# Editing a minibinder against the protease YugP

The surface we are looking at belongs to YugP, a Zn-dependent membrane protease, or possibly to just one of its domains. It offers a strand with an edge available for pairing and, alongside it, a helix that runs from a hydrophobic patch into a charged stretch. Our 89-residue minibinder lies across both.

The target sequence is: MKTHNIEIQRVKSMAHDVHGLVHLRVDAVVQTVTNHDDDPSSVISLTEANLRVLQSLIKNQLLELDKRKARSRF

The starting binder is: SDFDIDVDNLSEEGADMVNQFVLDDKHMAQIYRYKGKYYVRAYEMATDEVLLAIEIDKNNNMSLLKLGDISEELIKKVVKIAKEVIAAQ

Nothing here comes from the bench: every structure and every effect on binding is a model's prediction. A script chooses the edits, always on the binder, and each trial is built on and compared with the best design so far, which we call the incumbent.

## 1. D25E+L52Y

Binding to the target under D25E+L52Y is predicted to improve. Binder position 25 lies in a loop and position 52 in the fourth strand, and neither holds a steady contact with the target before or after. The contacts therefore do not explain the gain. Both edits carry forward.

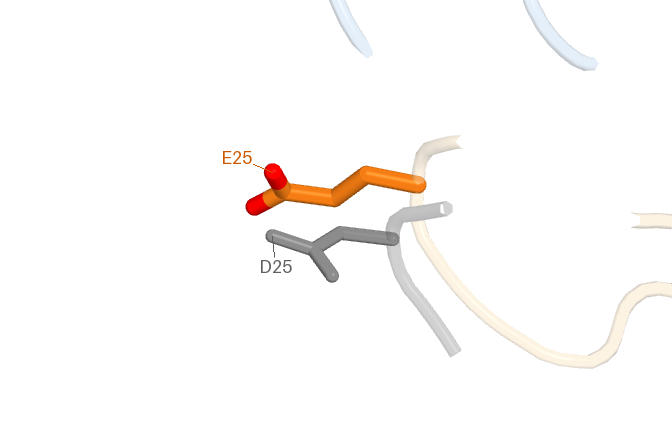
Here is D25E, with no target residue near enough to draw; in the close-ups, old side chains are gray, new ones orange and target residues blue. Only one of the repeated predictions is pictured each time, with dashes for its possible hydrogen bonds; a bond that most other predictions lack is treated as absent in the text.

## 2. S11Y+Y43S

Against the target, the S11Y+Y43S form is predicted to perform far worse than the incumbent. The binder's loop residue Ser11 had rested against target Lys67, and its third-strand Tyr43 had hydrogen-bonded to target Asn60. Now no reliable pose emerges. A bulky ring may crowd the loop, or a small serine may leave a gap on the strand; we cannot separate the two. The incumbent stays.

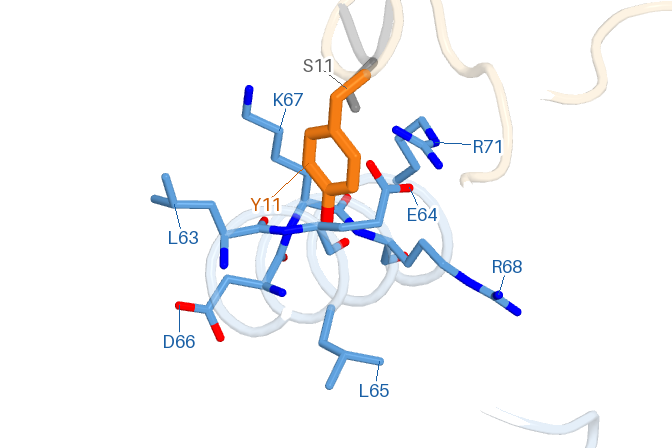
S11Y is laid onto the earlier pose, beside target Glu64, Lys67, Arg68 and Arg71.

## 3. M28L+Y43I+I54Y

Put simply, M28L+Y43I+I54Y is expected to make this binder stick more tightly. On the binder's second strand, Met28 packed against target Leu57, and Leu28 touches Ser56 as well. Ile43 gives up the tyrosine's hydrogen bond and only grazes target Asn60, so that bond appears dispensable. Position 54 stays out of steady contact.

Elsewhere, binder Val22 gains target Val53, binder Glu12 settles against target Lys67, and binder Asp16 forms a salt bridge with target Arg68. Snugger packing is a plausible reason, though no single edit can take the credit. All three carry forward.

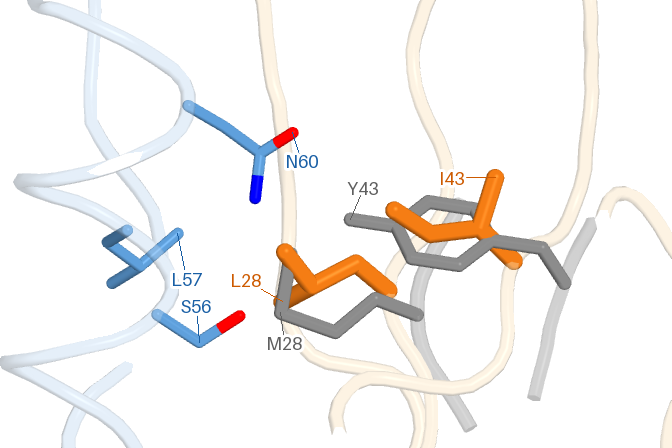
M28L and Y43I appear with target Ser56, Leu57 and Asn60.

## 4. H27R+M45I

For this binder, H27R+M45I is predicted to hinder binding. Binder position 27, on the second strand, makes no steady contact either way, and loop residue Ile45 covers target Val53 and Ser56 just as methionine did. The changes are farther off: binder Ser11 loses its contacts with target Glu64, Lys67 and Arg71, while binder Ala15 and Asp16 pick up Lys67. The edited sites offer no clear explanation, and we keep the incumbent.

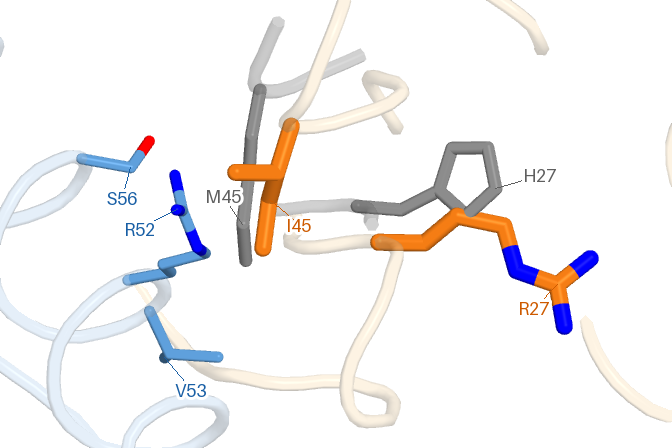
M45I and H27R are shown with target Arg52, Val53 and Ser56.

## 5. V18I+L74H+A82S

Against the incumbent, V18I+L74H+A82S is predicted to leave binding about unchanged. On the binder's first strand, residue 18 only brushes target Ala15, whether valine or isoleucine. Positions 74 and 82, in the binder's helix, have no steady target contact. Binder Leu28 lets go of target Ser56 and binder Gln30 of target Asn60, at no evident net cost. These edits are not kept.

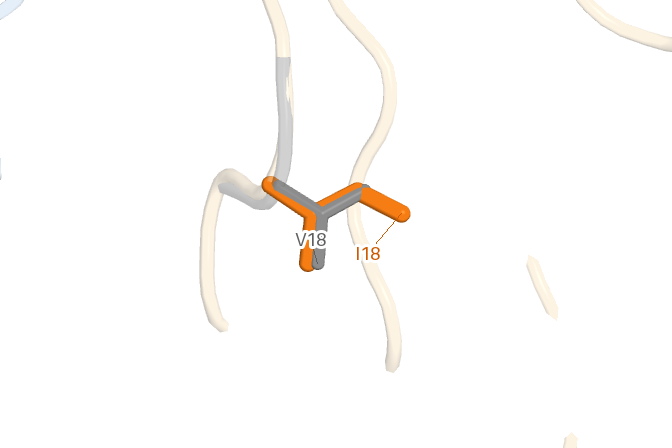
V18I is shown with no target residue close enough to draw.

## 6. N19S+E25P+L28V

Carrying N19S+E25P+L28V, the binder is predicted to bind worse than the incumbent. Binder positions 19 and 25 only skim the target, before and after. The shorter Val28 keeps target Leu57 but no longer reaches Ser56, and the hydrogen bond to target Asn60 passes from binder Gln30 to Gln20. Thinner packing may contribute, as may a loop stiffened by proline, although the previous trial lost the Ser56 contact without apparent harm. The incumbent stands.

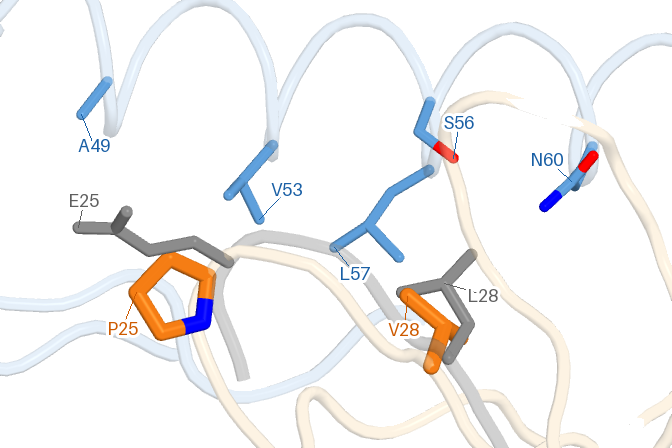
L28V and E25P appear with target Ala49, Val53, Ser56, Leu57 and Asn60.

## 7. E12Q+Q20I

Under E12Q+Q20I, predicted binding is severely impaired. The binder's loop residue Glu12 had a salt bridge with target Lys67. Its Gln20, on the first strand, paired backbones with target Met14, packed against Met14 and Leu57, and hydrogen-bonded to Gln61 and the backbone of Leu57.

The variant has no dependable pose. Isoleucine cannot make side-chain hydrogen bonds, so it may break a link between the target's strand and helix, but the lost charge at position 12 could matter too. We discard both edits.

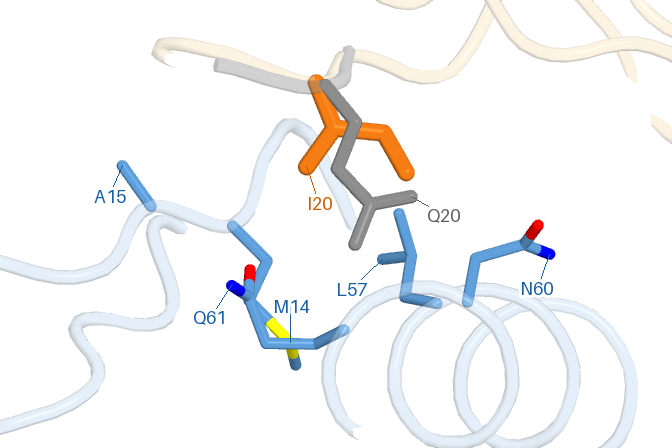
Q20I is laid onto the earlier pose, among target Met14, Ala15, Leu57, Asn60 and Gln61.

## 8. D16L+M17V

The D16L+M17V form is modelled as performing far worse against the target. Both residues sit on the binder's first strand. Asp16, despite lying near the like charge of target Glu64, made salt bridges with target Arg68 and Arg71; leucine merely leans on Arg68. Met17 packed against target Gln61 and Glu64, with its backbone hydrogen-bonded to Glu64 and Arg68; valine keeps only the Glu64 packing.

Binder Tyr32 gains a hydrogen bond to target Glu64, but that does not compensate. We can infer that this charged stretch prefers polar partnerships to hydrophobic contact alone. The incumbent remains.

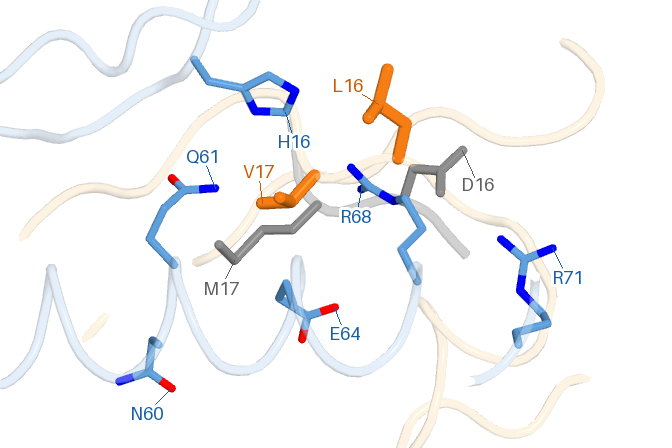
M17V and D16L are shown with target Gln61, Glu64, Arg68 and Arg71.

## 9. K26N+L67K

Put simply, K26N+L67K should, by prediction, leave this binder sticking much as before. Binder position 26 is in a loop and position 67 in the fifth strand. Neither has a steady target contact in either form, which fits the neutral result. We continue without them.

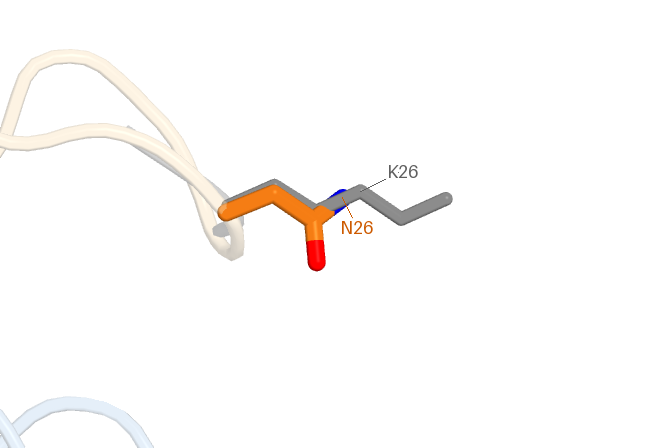
K26N is shown with no target residue near enough to include.

## 10. G14D+A15R+D48Q

For this binder, G14D+A15R+D48Q is computed to hinder binding greatly. All three are binder loop positions. Gly14 grazed target Arg71, while Asp14 holds no steady contact. Replacing the lightly touching Ala15 with arginine gains a salt bridge to target Glu64 and a backbone hydrogen bond to Arg68, but puts positive charge beside Lys67.

Meanwhile, Gln48 forfeits the aspartate's salt bridge with target Lys59, and binder Ser11 loses its hold on the helix. The new salt bridge, it seems, cannot pay for the disruption around it. The incumbent stays.

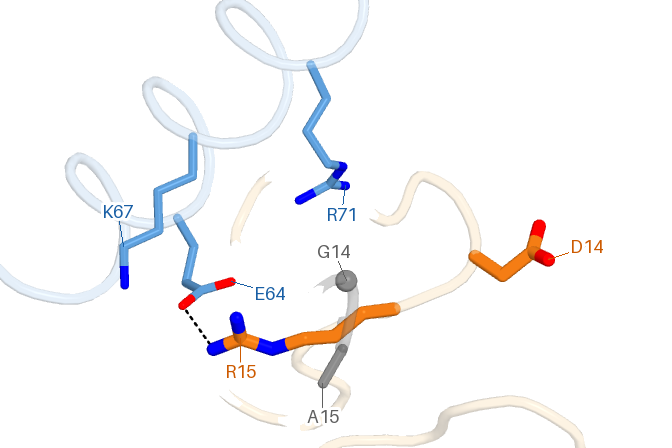
A15R and G14D appear with target Glu64, Lys67 and Arg71.

## 11. F21N+V22D

F21N+V22D is predicted to leave us with a far poorer binder than the incumbent. On the binder's first strand, Phe21 lay against target Ser13. Val22 paired backbones with target Lys12 and nestled among Val11, Lys12, Val53 and Leu57. After the edits, no trustworthy pose is found. Burying a carboxylate in that largely hydrophobic pocket is a likely cost, although the missing ring may add to it. Neither edit is kept.

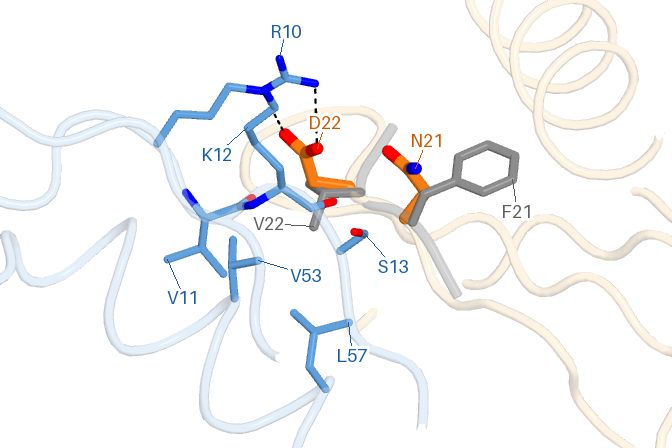
V22D and F21N are shown with target Val11, Lys12, Ser13, Val53 and Leu57.

## 12. S11E+V22W+Q30Y

Carrying S11E+V22W+Q30Y, the binder is expected to bind far worse than the incumbent. Binder Ser11 had hydrogen-bonded to target Glu64 and, through its backbone, Arg71. Binder Val22 filled the pocket we just saw, and second-strand Gln30 hydrogen-bonded to target Asn60.

The pose is too uncertain for us to read new contacts. Tryptophan may be too large for the pocket, and glutamate may be repelled by target Glu64, but neither idea is tested alone. We keep the incumbent.

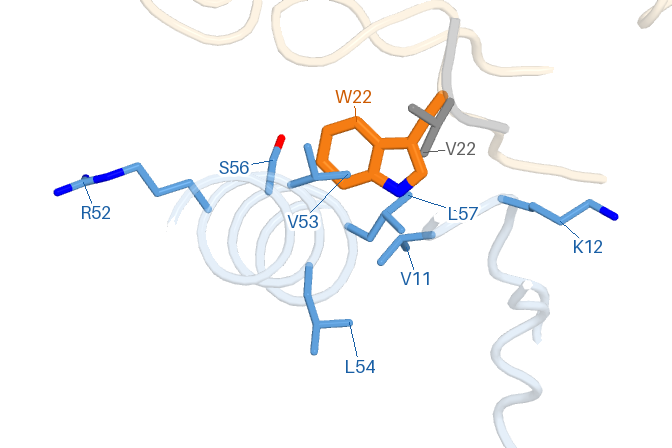
V22W is laid onto the earlier pose, among target Val11, Lys12, Val53 and Leu57.

## 13. M17E+N19R+Y32K

Binding under M17E+N19R+Y32K is predicted to be impaired. The pose shifts, and binder Glu17 only brushes target His16, having lost methionine's packing and backbone hydrogen bonds on the helix. Binder positions 19 and 32 both touch more than before: Arg19 rests on target Ala15, while second-strand Lys32 forms a salt bridge with target Glu64 and reaches Ser72 and Phe74.

Binder Ser11 also comes away from the helix. The new contacts apparently do not make up for those surrendered, and the incumbent holds.

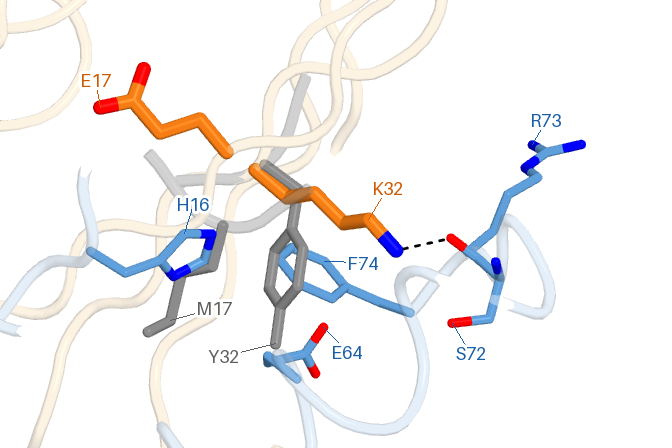
M17E and Y32K appear with target His16, Glu64, Ser72 and Phe74, the old binder laid onto the new pose.

## 14. N19F+K77A

Against the target, the N19F+K77A form is predicted to outperform the incumbent. On the binder's first strand, Asn19 only skimmed target Ser13, Met14 and Ala15, whereas Phe19 packs against Ser13 and Ala15. A flat ring plausibly suits the space over these small side chains.

Binder Lys77, in the helix, lay near target Arg10 in the starting design, but neither it nor alanine has a steady contact here. Its share of the gain is unknown. Some contacts lapse, including binder Glu12's packing against target Lys67, yet both edits carry forward.

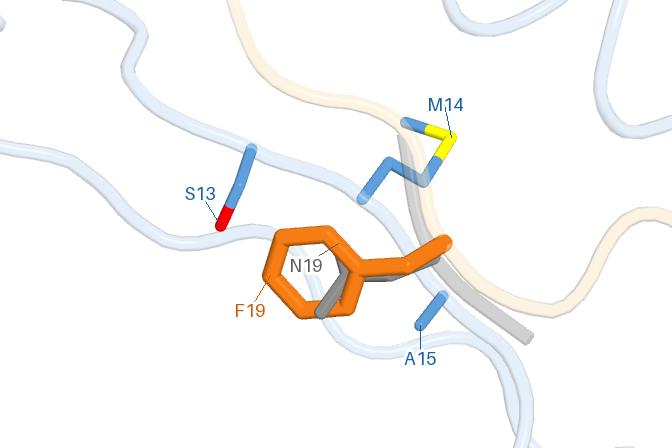
N19F is shown with target Ser13, Met14 and Ala15.

## 15. F19L+Q20V+E25P

Put simply, F19L+Q20V+E25P is predicted to make this binder stick far less tightly. No convincing pose remains. The edits remove the binder's ring over target Ser13 and Ala15, take away the amide that hydrogen-bonded to the backbone of target Leu57, and put proline in a loop that grazed target Ala49 and Val53. As in trial 7, a hydrophobic replacement for Gln20 accompanies the collapse, which implicates that position without proving it responsible. The incumbent stays.

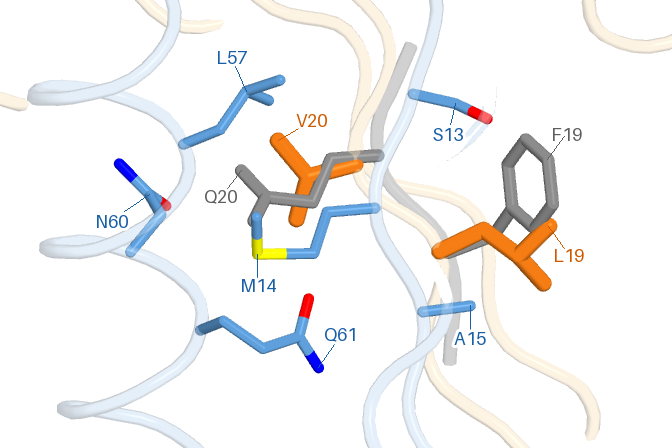
Q20V and F19L are laid out with target Ser13, Met14, Ala15, Leu57, Asn60 and Gln61.

## 16. D16H+F19W

For this binder, D16H+F19W greatly hinders predicted binding. Binder His16 still packs against target Arg68 but lacks the aspartate's salt bridges, which in this incumbent go to Lys67 and Arg71. Binder Trp19 keeps target Ala15 and loses Ser13. Binder Ser11 and Glu12 regain contacts on the helix, to little avail. Together with trial 8, this suggests that position 16 needs its negative charge, though the larger ring may also cost something. The edits are dropped.

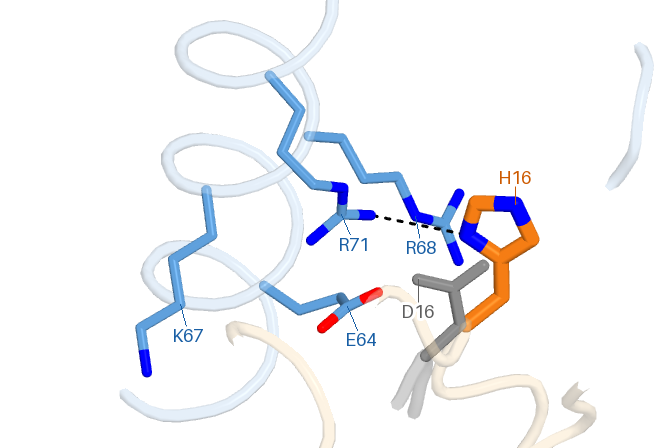
D16H appears with target Glu64, Lys67, Arg68 and Arg71.

## What this target wants

The best design overall comes from trial 14 and carries N19F+D25E+M28L+Y43I+L52Y+I54Y+K77A. It is predicted to bind far better than the starting design, with a confidently modelled interface.

Its sequence is: SDFDIDVDNLSEEGADMVFQFVLDEKHLAQIYRYKGKYYVRAIEMATDEVLYAYEIDKNNNMSLLKLGDISEELIKAVVKIAKEVIAAQ

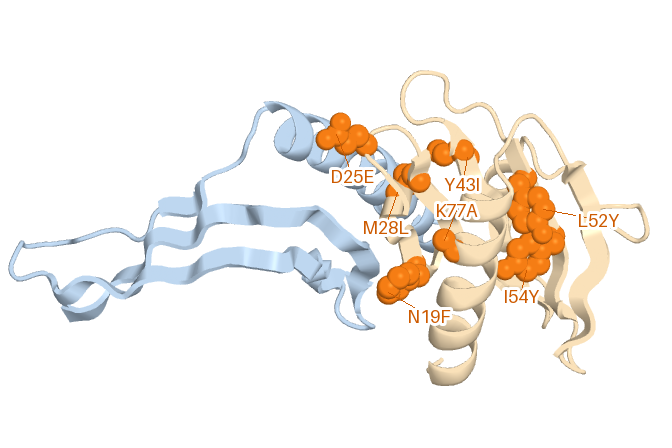
The final complex shows the target in pale blue and the binder in pale orange, with side chains that differ from the start as orange spheres.

Because the edits came in groups, these preferences are inferences. The predictions favor a binder whose first strand carries the interface, pairing through positions 20 and 22 with target Met14 and Lys12. Along that strand they favor phenylalanine at 19 over target Ser13 and Ala15, glutamine at 20 to hydrogen-bond with the backbone of target Leu57, and a compact hydrophobic valine at 22 between the target's strand and helix.

Along the target's helix, they favor binder Leu28 and Met45 covering Val53, Ser56 and Leu57, with binder Gln30 meeting Asn60 and binder Asp48 meeting Lys59. At the charged end, they favor a long, uncharged Met17 against target Gln61 and Glu64, and an acidic Asp16 facing the basic Lys67, Arg68 and Arg71.

They argue against charge or bulk at binder position 22, hydrophobic replacements at 20, removing the acid at 16, and large or charged substitutions at 11, 14 and 15. Above all, they discourage trading established contacts for a new salt bridge.